# A minibinder for the SH2 domain of soem-1

The starting design is a 78-residue minibinder that rests two helices and a loop against its target, the SH2 domain of Caenorhabditis elegans protein soem-1.

Target sequence: YMEQNMNRVEAEKRLENRNLGDYLLRSRGEGSAALSLRATKGVVHIKIEWNGEKWVIGEGPLFRSISSAISFYRRHPLPIRGADHLVLKNQLKPV

Starting design: SLEGKVEDALEAVSQYRKYLDEESEKKLKIAKTLIKKGELKKALKLLDKIIDKLMKAAGVKIYIEPGDGDDDDEKKNQ

Modelled complex:
């Protein structure tokens, strides 16, 4: 479930009234995606990058797929600088 | 796939191998044995715990993107 044409303003509106840890995924074109996450101070946006071999979020571990990375962070807090360390909760479905 | 997730987890441990301590090395050996037995879910859970400890030891950070640019992260346009 990845939003193909959503920008961050639309993602912020979708998440503004959601619970902490609720999230969505946005396509950013080749080798890039964004994770939009409801955090304590509001919605934050985090880049998911293809490094030429695997997918990575920030300085975290490498994964074969975005799905694998998301699955990991549904079980383990994201070490987000400047925000609470949150696990991913419910994914907002595309509409 | 579960096999793919286990492969990614093994690679992640290798990425942070310089932060492995004796306890994690022992758990890694157990995880590899579980993989050989085909108990991939158990292996993954153990590898995830190892990875979490390694990430903390390495001081891993994830950064929030500021809101500007062509798409939605383009501070480089300024």
């Amino acid at each position: 479930y990845m939003e193909q044409n959503m920008n961050r303003v639309e993602a912020e509106k979708r998440l503004e009234n959601r619970n902490l840890g609720d999230y969505l995924l946005r396509s950013r074109g080749e080798g890039s995606a964004a994770l939009s996450l409801r955090a304590t101070k509001g919605v934050v946006h985090i880049k998911i990058e293809w490094n030429g071999e695997k997918w990575v979020i920030g300085e975290g571990p490498l994964f074969r797929s975005i799905s694998s990375a998301i699955s990991f962070y549904r079980r383990h807090p994201l070490p987000i600088r400047g925000a609470d360390h949150l696990v991913l909760k419910n994914q907002l479905k595309p509409v | 796939s579960l096999e793919g997730k286990v492969e990614d987890a093994l690679e992640a441990v290798s990425q942070y191998r310089k932060y492995l301590d004796e306890e994690s090395e022992k758990k890694l050996k157990i995880a590899k044995t579980l993989i050989k037995k085909g108990e991939l879910k158990k292996a993954l859970k153990l590898l995830d715990k190892i990875i979490d400890k390694l990430m903390k030891a390495a001081g891993v950070k994830i950064y929030i993107e500021p809101g500007d640019g062509d798409d939605d992260d383009e501070k480089k346009n300024q």

Binder helix 1 lies along target residues E59 to R64, and helix 3 meets target F72, R75 and H76. The loop that follows runs past target E59 and P79 to the strand carrying H45.

All structures and binding outcomes here are computed, not measured. Each design makes one or more swaps in the parent, the best binder so far.

## The loop near target P79

I only have budget for designs that improve binding. Does I62Y qualify? The isoleucine nestles among target I46, I57, Y73, L78 and P79, with backbone hydrogen bonds to P79 and R81.

Prediction: It doesn't; binding goes down. The binder shifts, and tyrosine touches target L78, P79 and R81 without those bonds. The ring probably fits the pocket poorly.

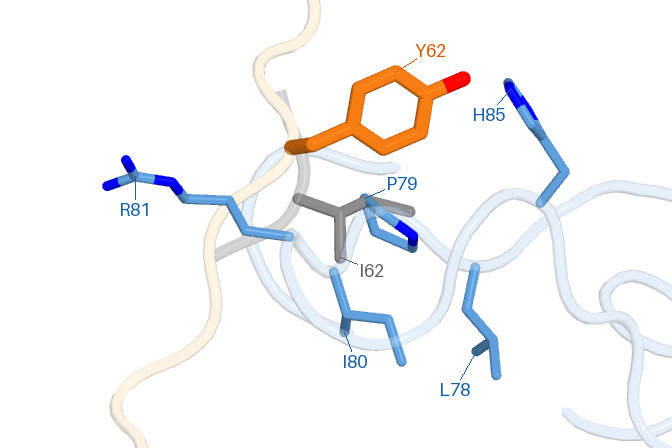
I62Y, with the old binder overlaid on the new pose: old side chain gray, new one orange, and target L78, P79, I80, R81 and H85 blue. The close-ups each come from a single predicted structure, whose polar contacts are dashed; the text counts only contacts that most of the models share.

Would I62A, which shrinks that same pocket residue, bind better or worse than the parent?

Prediction: Worse. Alanine keeps only target P79, and the pose moves. It likely leaves too much hydrophobic space unfilled.

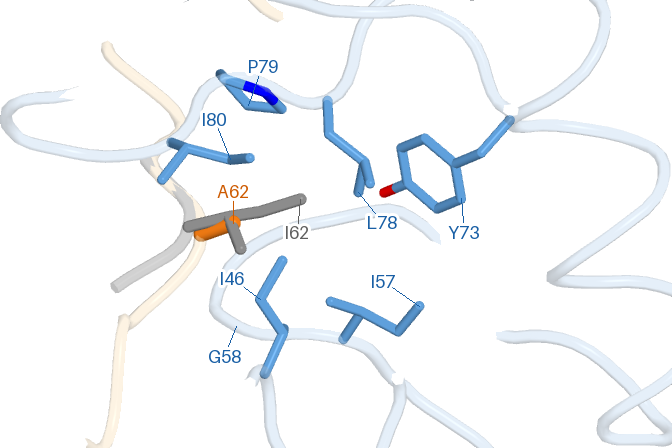
I62A with target I46, I57, Y73, L78 and P79.

## Helix 1

What happens to binding with Y16F? The tyrosine leans on target P61 and hydrogen-bonds to the backbone of E59 and G60.

Prediction: It likely goes up, and this design becomes the parent. Phenylalanine lies against target G60 and P61. The ring seems to be what matters, while the hydroxyl's bonds may not repay the cost of shedding water.

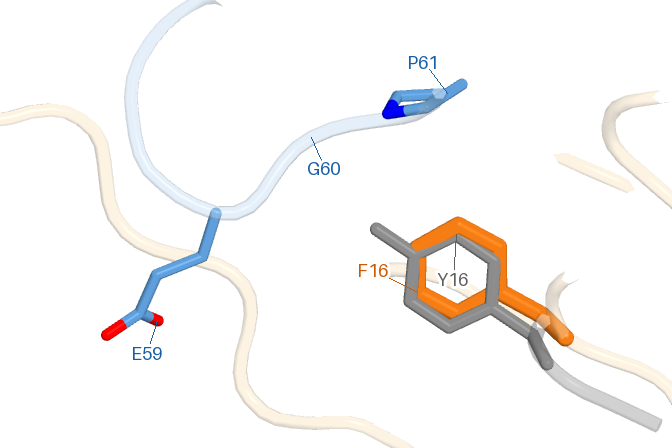
Y16F with target E59, G60 and P61.

Does F16I, replacing the ring against target G60 and P61, qualify as an improvement?

Prediction: It doesn't; binding drops sharply. Isoleucine finds no lasting contact, suggesting that a shorter, branched side chain cannot reach the surface a flat ring covers.

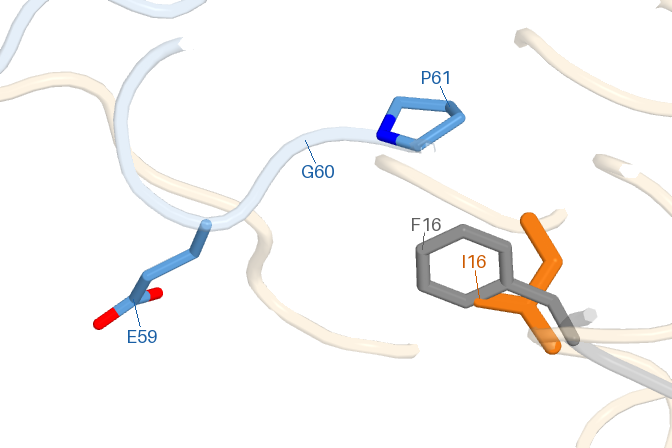
F16I with target E59, G60 and P61.

Would G4A bind better or worse than the parent? The glycine only grazes target R64.

Prediction: Neither; about the same. Alanine grazes it too, so the methyl group appears to add little.

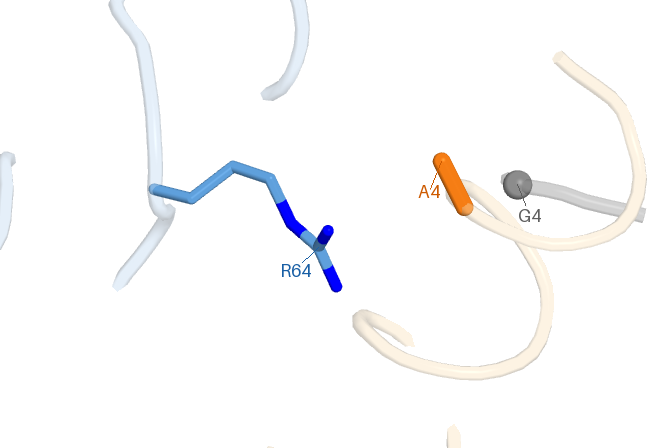
G4A beside target R64.

What happens to binding when that glycine near target R64 takes the swap G4R?

Prediction: It likely rises, and the swap is kept. The arginine sits close to target R64, another positive charge, so the contacts do not explain the gain.

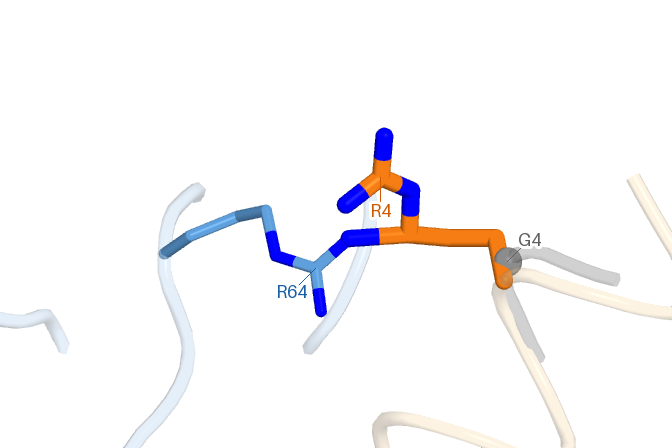
G4R beside target R64.

## The loop along target E59 and H45

Does E65R earn a place on a budget reserved for gains? The glutamate forms a salt bridge with target R28, pairs backbones with H45, and touches H45 and K47.

Prediction: It doesn't; binding is flat. Arginine loses the bridge and nears the positive target K47, but keeps the backbone bond and adds target I46. Binder E11 also gains a bridge to target K54, so the changes may cancel.

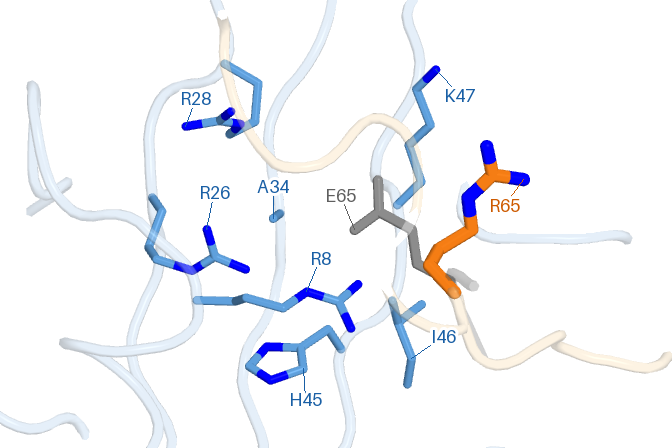
E65R with target R28, H45, I46 and K47.

Would K61H with G67W bind better or worse? The lysine's backbone hydrogen-bonds to target E59, and the glycine skims target R8.

Prediction: Worse than the parent. Tryptophan reaches target R28, A34, K47 and the H45 backbone, but histidine loses the E59 bonds. The pose shifts, parting binder M55 from target P61 and P79. Neither swap can be blamed alone.

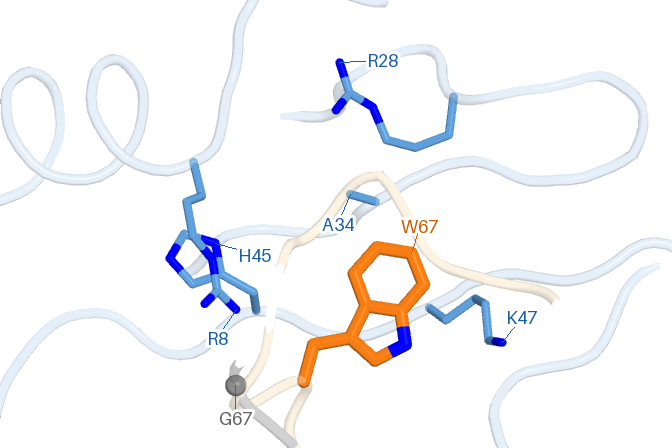
G67W with target R28, A34, H45 and K47, the old binder overlaid on the new pose.

## Helix 3

What happens to binding with D52L, where the aspartate just brushes target H76?

Prediction: It likely stays put. Leucine makes equally faint contact, probably burying little of its hydrophobic surface.

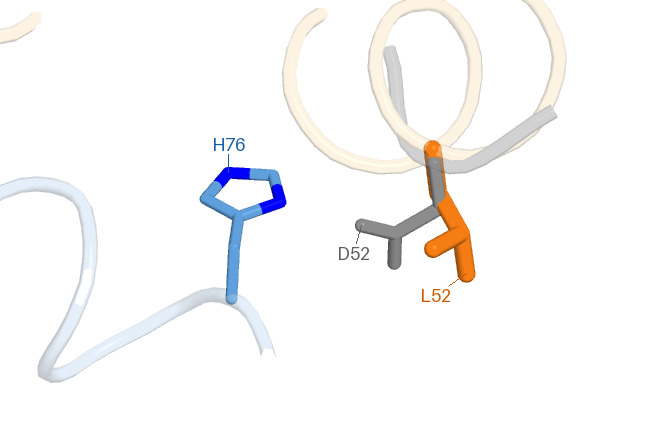
D52L beside target H76.

Does D48N qualify as a gain? The aspartate forms a salt bridge with target R75, and both touches and hydrogen-bonds to H76.

Prediction: It doesn't; binding falls. Asparagine still touches target H76 but loses both polar links. The negative charge appears important, since new bonds from binder E11 and Q15 do not compensate.

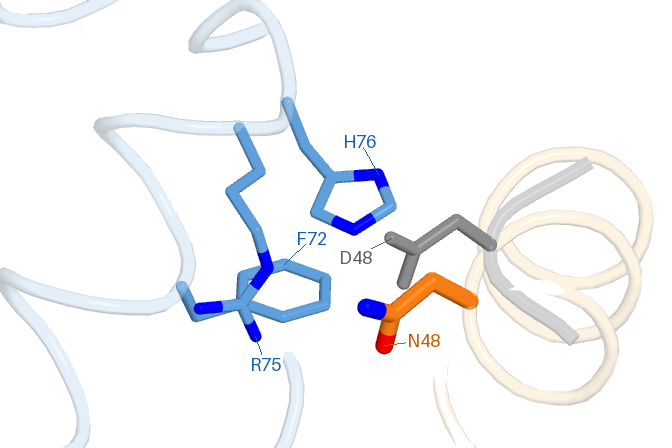
D48N with target F72, R75 and H76.

## The loop and its acidic tail

Would I62W bind better or worse? The isoleucine occupies the pocket formed by target I46, I57, Y73 and L78 to I80.

Prediction: Far worse. Tryptophan scarcely reaches target P79, and the binder shifts so that its I64 meets target I46 and I57 instead. The double ring is probably too bulky to enter.

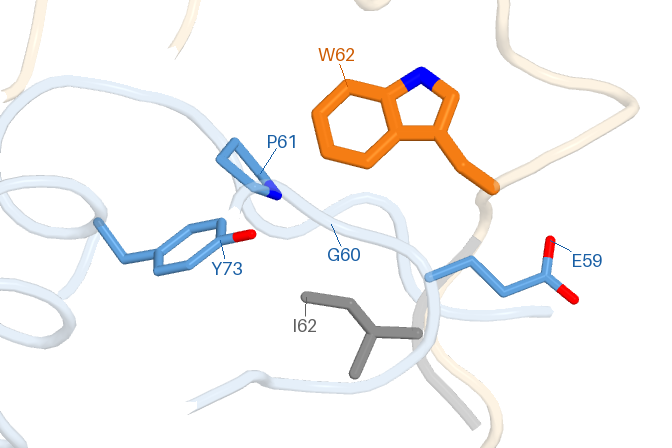
I62W with target E59, G60, P61 and Y73, the old binder overlaid on the new pose.

What happens to binding with D70I? The aspartate has only glancing contact with target R8 and V9.

Prediction: It likely holds level. Isoleucine has no steady partner, suggesting that this position contributes little.

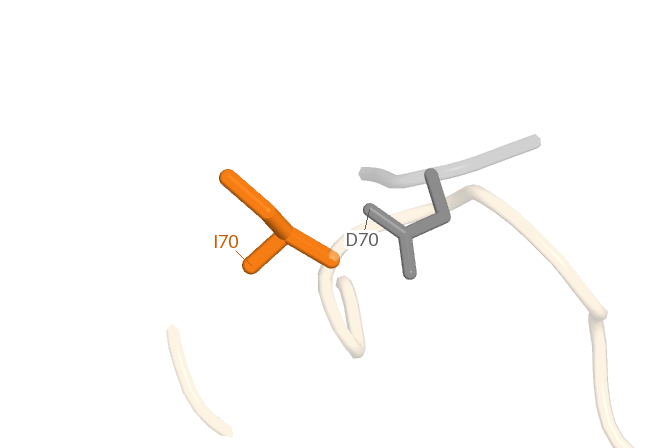
D70I, the old binder overlaid on the new pose, with no target residue near enough to draw.

## The helical face

Is R4E worth paying for if only gains count? The arginine lies near target R64.

Prediction: No; binding goes down. Although opposite in charge to target R64, glutamate makes no stable contact. The contacts leave the preference for arginine unexplained.

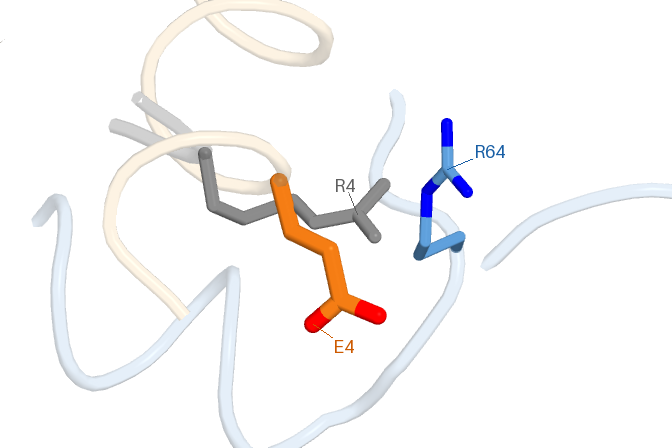
R4E beside target R64.

Would R4E with M55F bind better or worse? The arginine neighbours target R64, while the methionine rests on target P61, F72 and P79.

Prediction: Neither; about the same. Glutamate again lacks a partner, and phenylalanine keeps the methionine's contacts. Since R4E alone does worse, M55F may offset it by covering this hydrophobic patch more fully. Neither swap is kept.

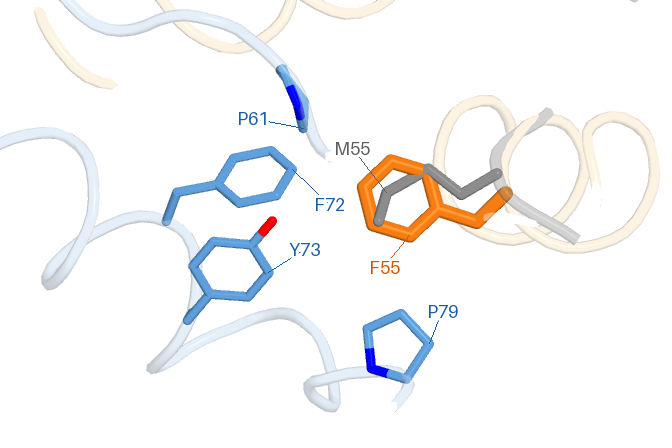
M55F with target P61, F72, Y73 and P79.

What happens to binding with K5A and E11S together? The lysine lightly touches target S71 and R75, and the glutamate brushes target K54.

Prediction: It likely goes up, and both swaps join the parent. Alanine grazes target R75, and serine target K54 and L62. These faint contacts do not explain the gain, and neither swap can take sole credit.

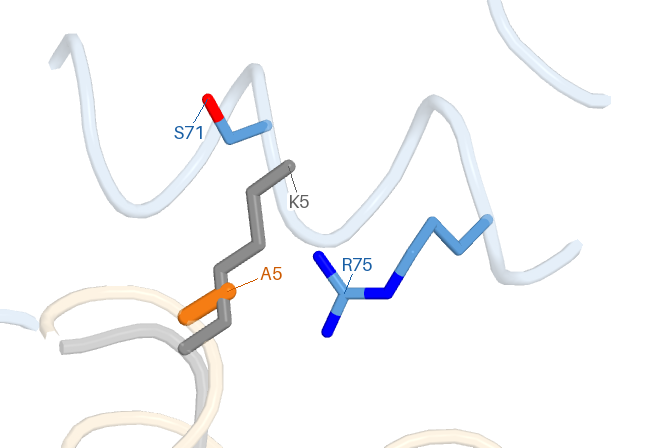
K5A with target S71 and R75.

## Across the helices and loop

Does L44V with I62Y qualify as an improvement? The leucine lies against target R75, and the isoleucine fills the pocket by target I46 and I57.

Prediction: It doesn't; binding falls steeply. In a shifted pose, valine hardly reaches target R75, and tyrosine meets target L78, P79 and H85 but misses I46 and I57. I62Y probably contributes, given its earlier result, while the share of L44V is uncertain.

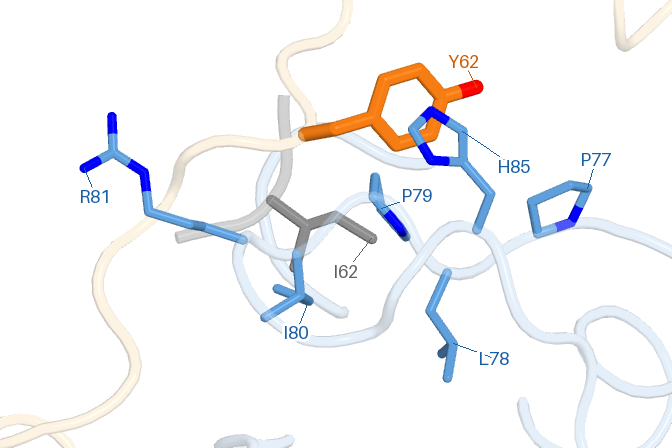
I62Y with target L78, P79, R81 and H85, the old binder overlaid on the new pose.

Would Q15R bind better or worse? The glutamine touches target P61 and L62 and hydrogen-bonds to the L62 backbone.

Prediction: Worse than the parent. Arginine keeps both neighbours but bonds to the backbone of target G60 instead. Glutamine's length may suit this spot better.

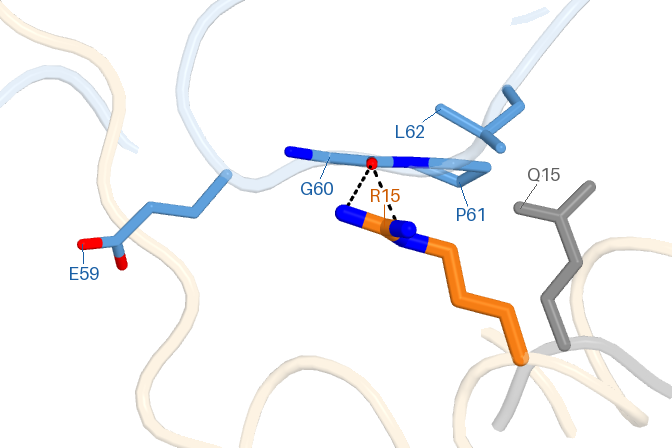
Q15R with target G60, P61 and L62.

What happens to binding with E65D? The glutamate bridges to target R28 and pairs backbones with H45.

Prediction: It likely stays put. Aspartate keeps both links and adds a salt bridge to target R8. Such bridges may add little where water competes for the charges.

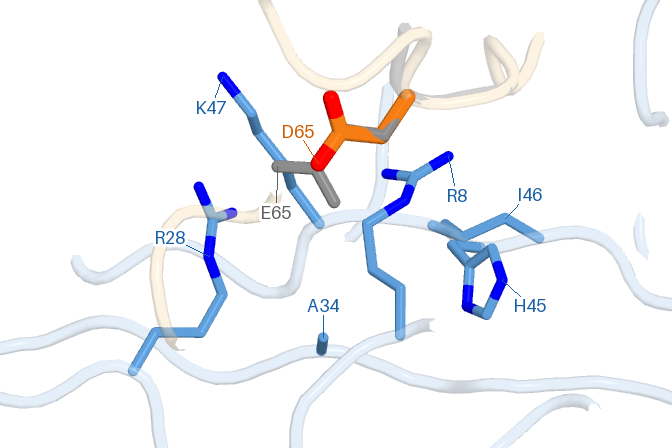
E65D with target R8, R28, H45 and K47.

Does V60T with E65D make the cut for improved binding? The valine rests against target E59 and P79, and the glutamate engages target R28 and H45.

Prediction: It doesn't; binding drops sharply. The pose shifts, threonine merely skims target R81, aspartate bridges to it, and binder K61 loses its bonds to target E59. E65D alone is neutral, which implicates V60T or the combination. A polar hydroxyl may unsettle the loop's packing.

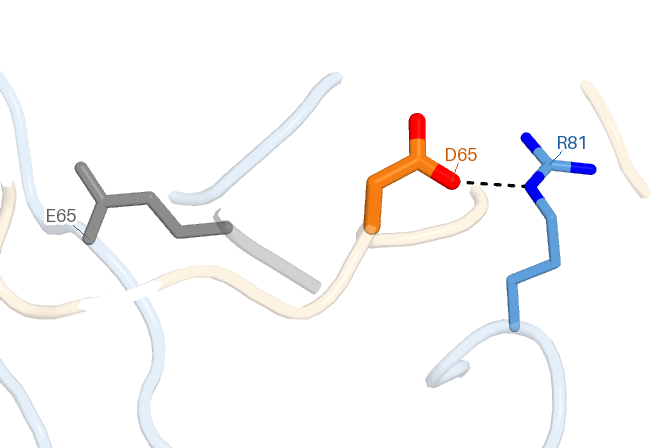
E65D beside target R81, the old binder overlaid on the new pose.

## The whole interface

The best design carries G4R, K5A, E11S and Y16F. It is predicted to bind far better than the start, with a confidently modelled interface.

Final sequence: SLERAVEDALSAVSQFRKYLDEESEKKLKIAKTLIKKGELKKALKLLDKIIDKLMKAAGVKIYIEPGDGDDDDEKKNQ

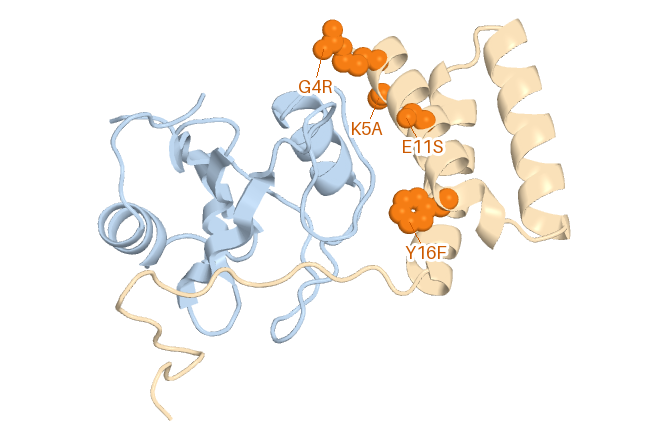
The final complex, target pale blue and binder pale orange, with side chains that differ from the start as orange spheres.

In the binder's loop, the predictions favor isoleucine at 62 for the hydrophobic pocket and valine at 60, with backbone bonds from 61, 62 and 65. On helix 1 they favor phenylalanine at 16 over target G60 and P61, and glutamine at 15 against the target L62 backbone. On helix 3 they favor aspartate at 48 facing target R75, and a large hydrophobic side chain at 55. They also prefer arginine at 4 and the A5 and S11 pair, for unclear reasons.

Binder positions 52, 65 and 70 tolerate the single swaps tried, without predicted gain. The predictions argue against alanine or bulky rings at 62, losing the ring at 16 or the charge at 48, arginine at 15, glutamate at 4, and probably a polar side chain at 60.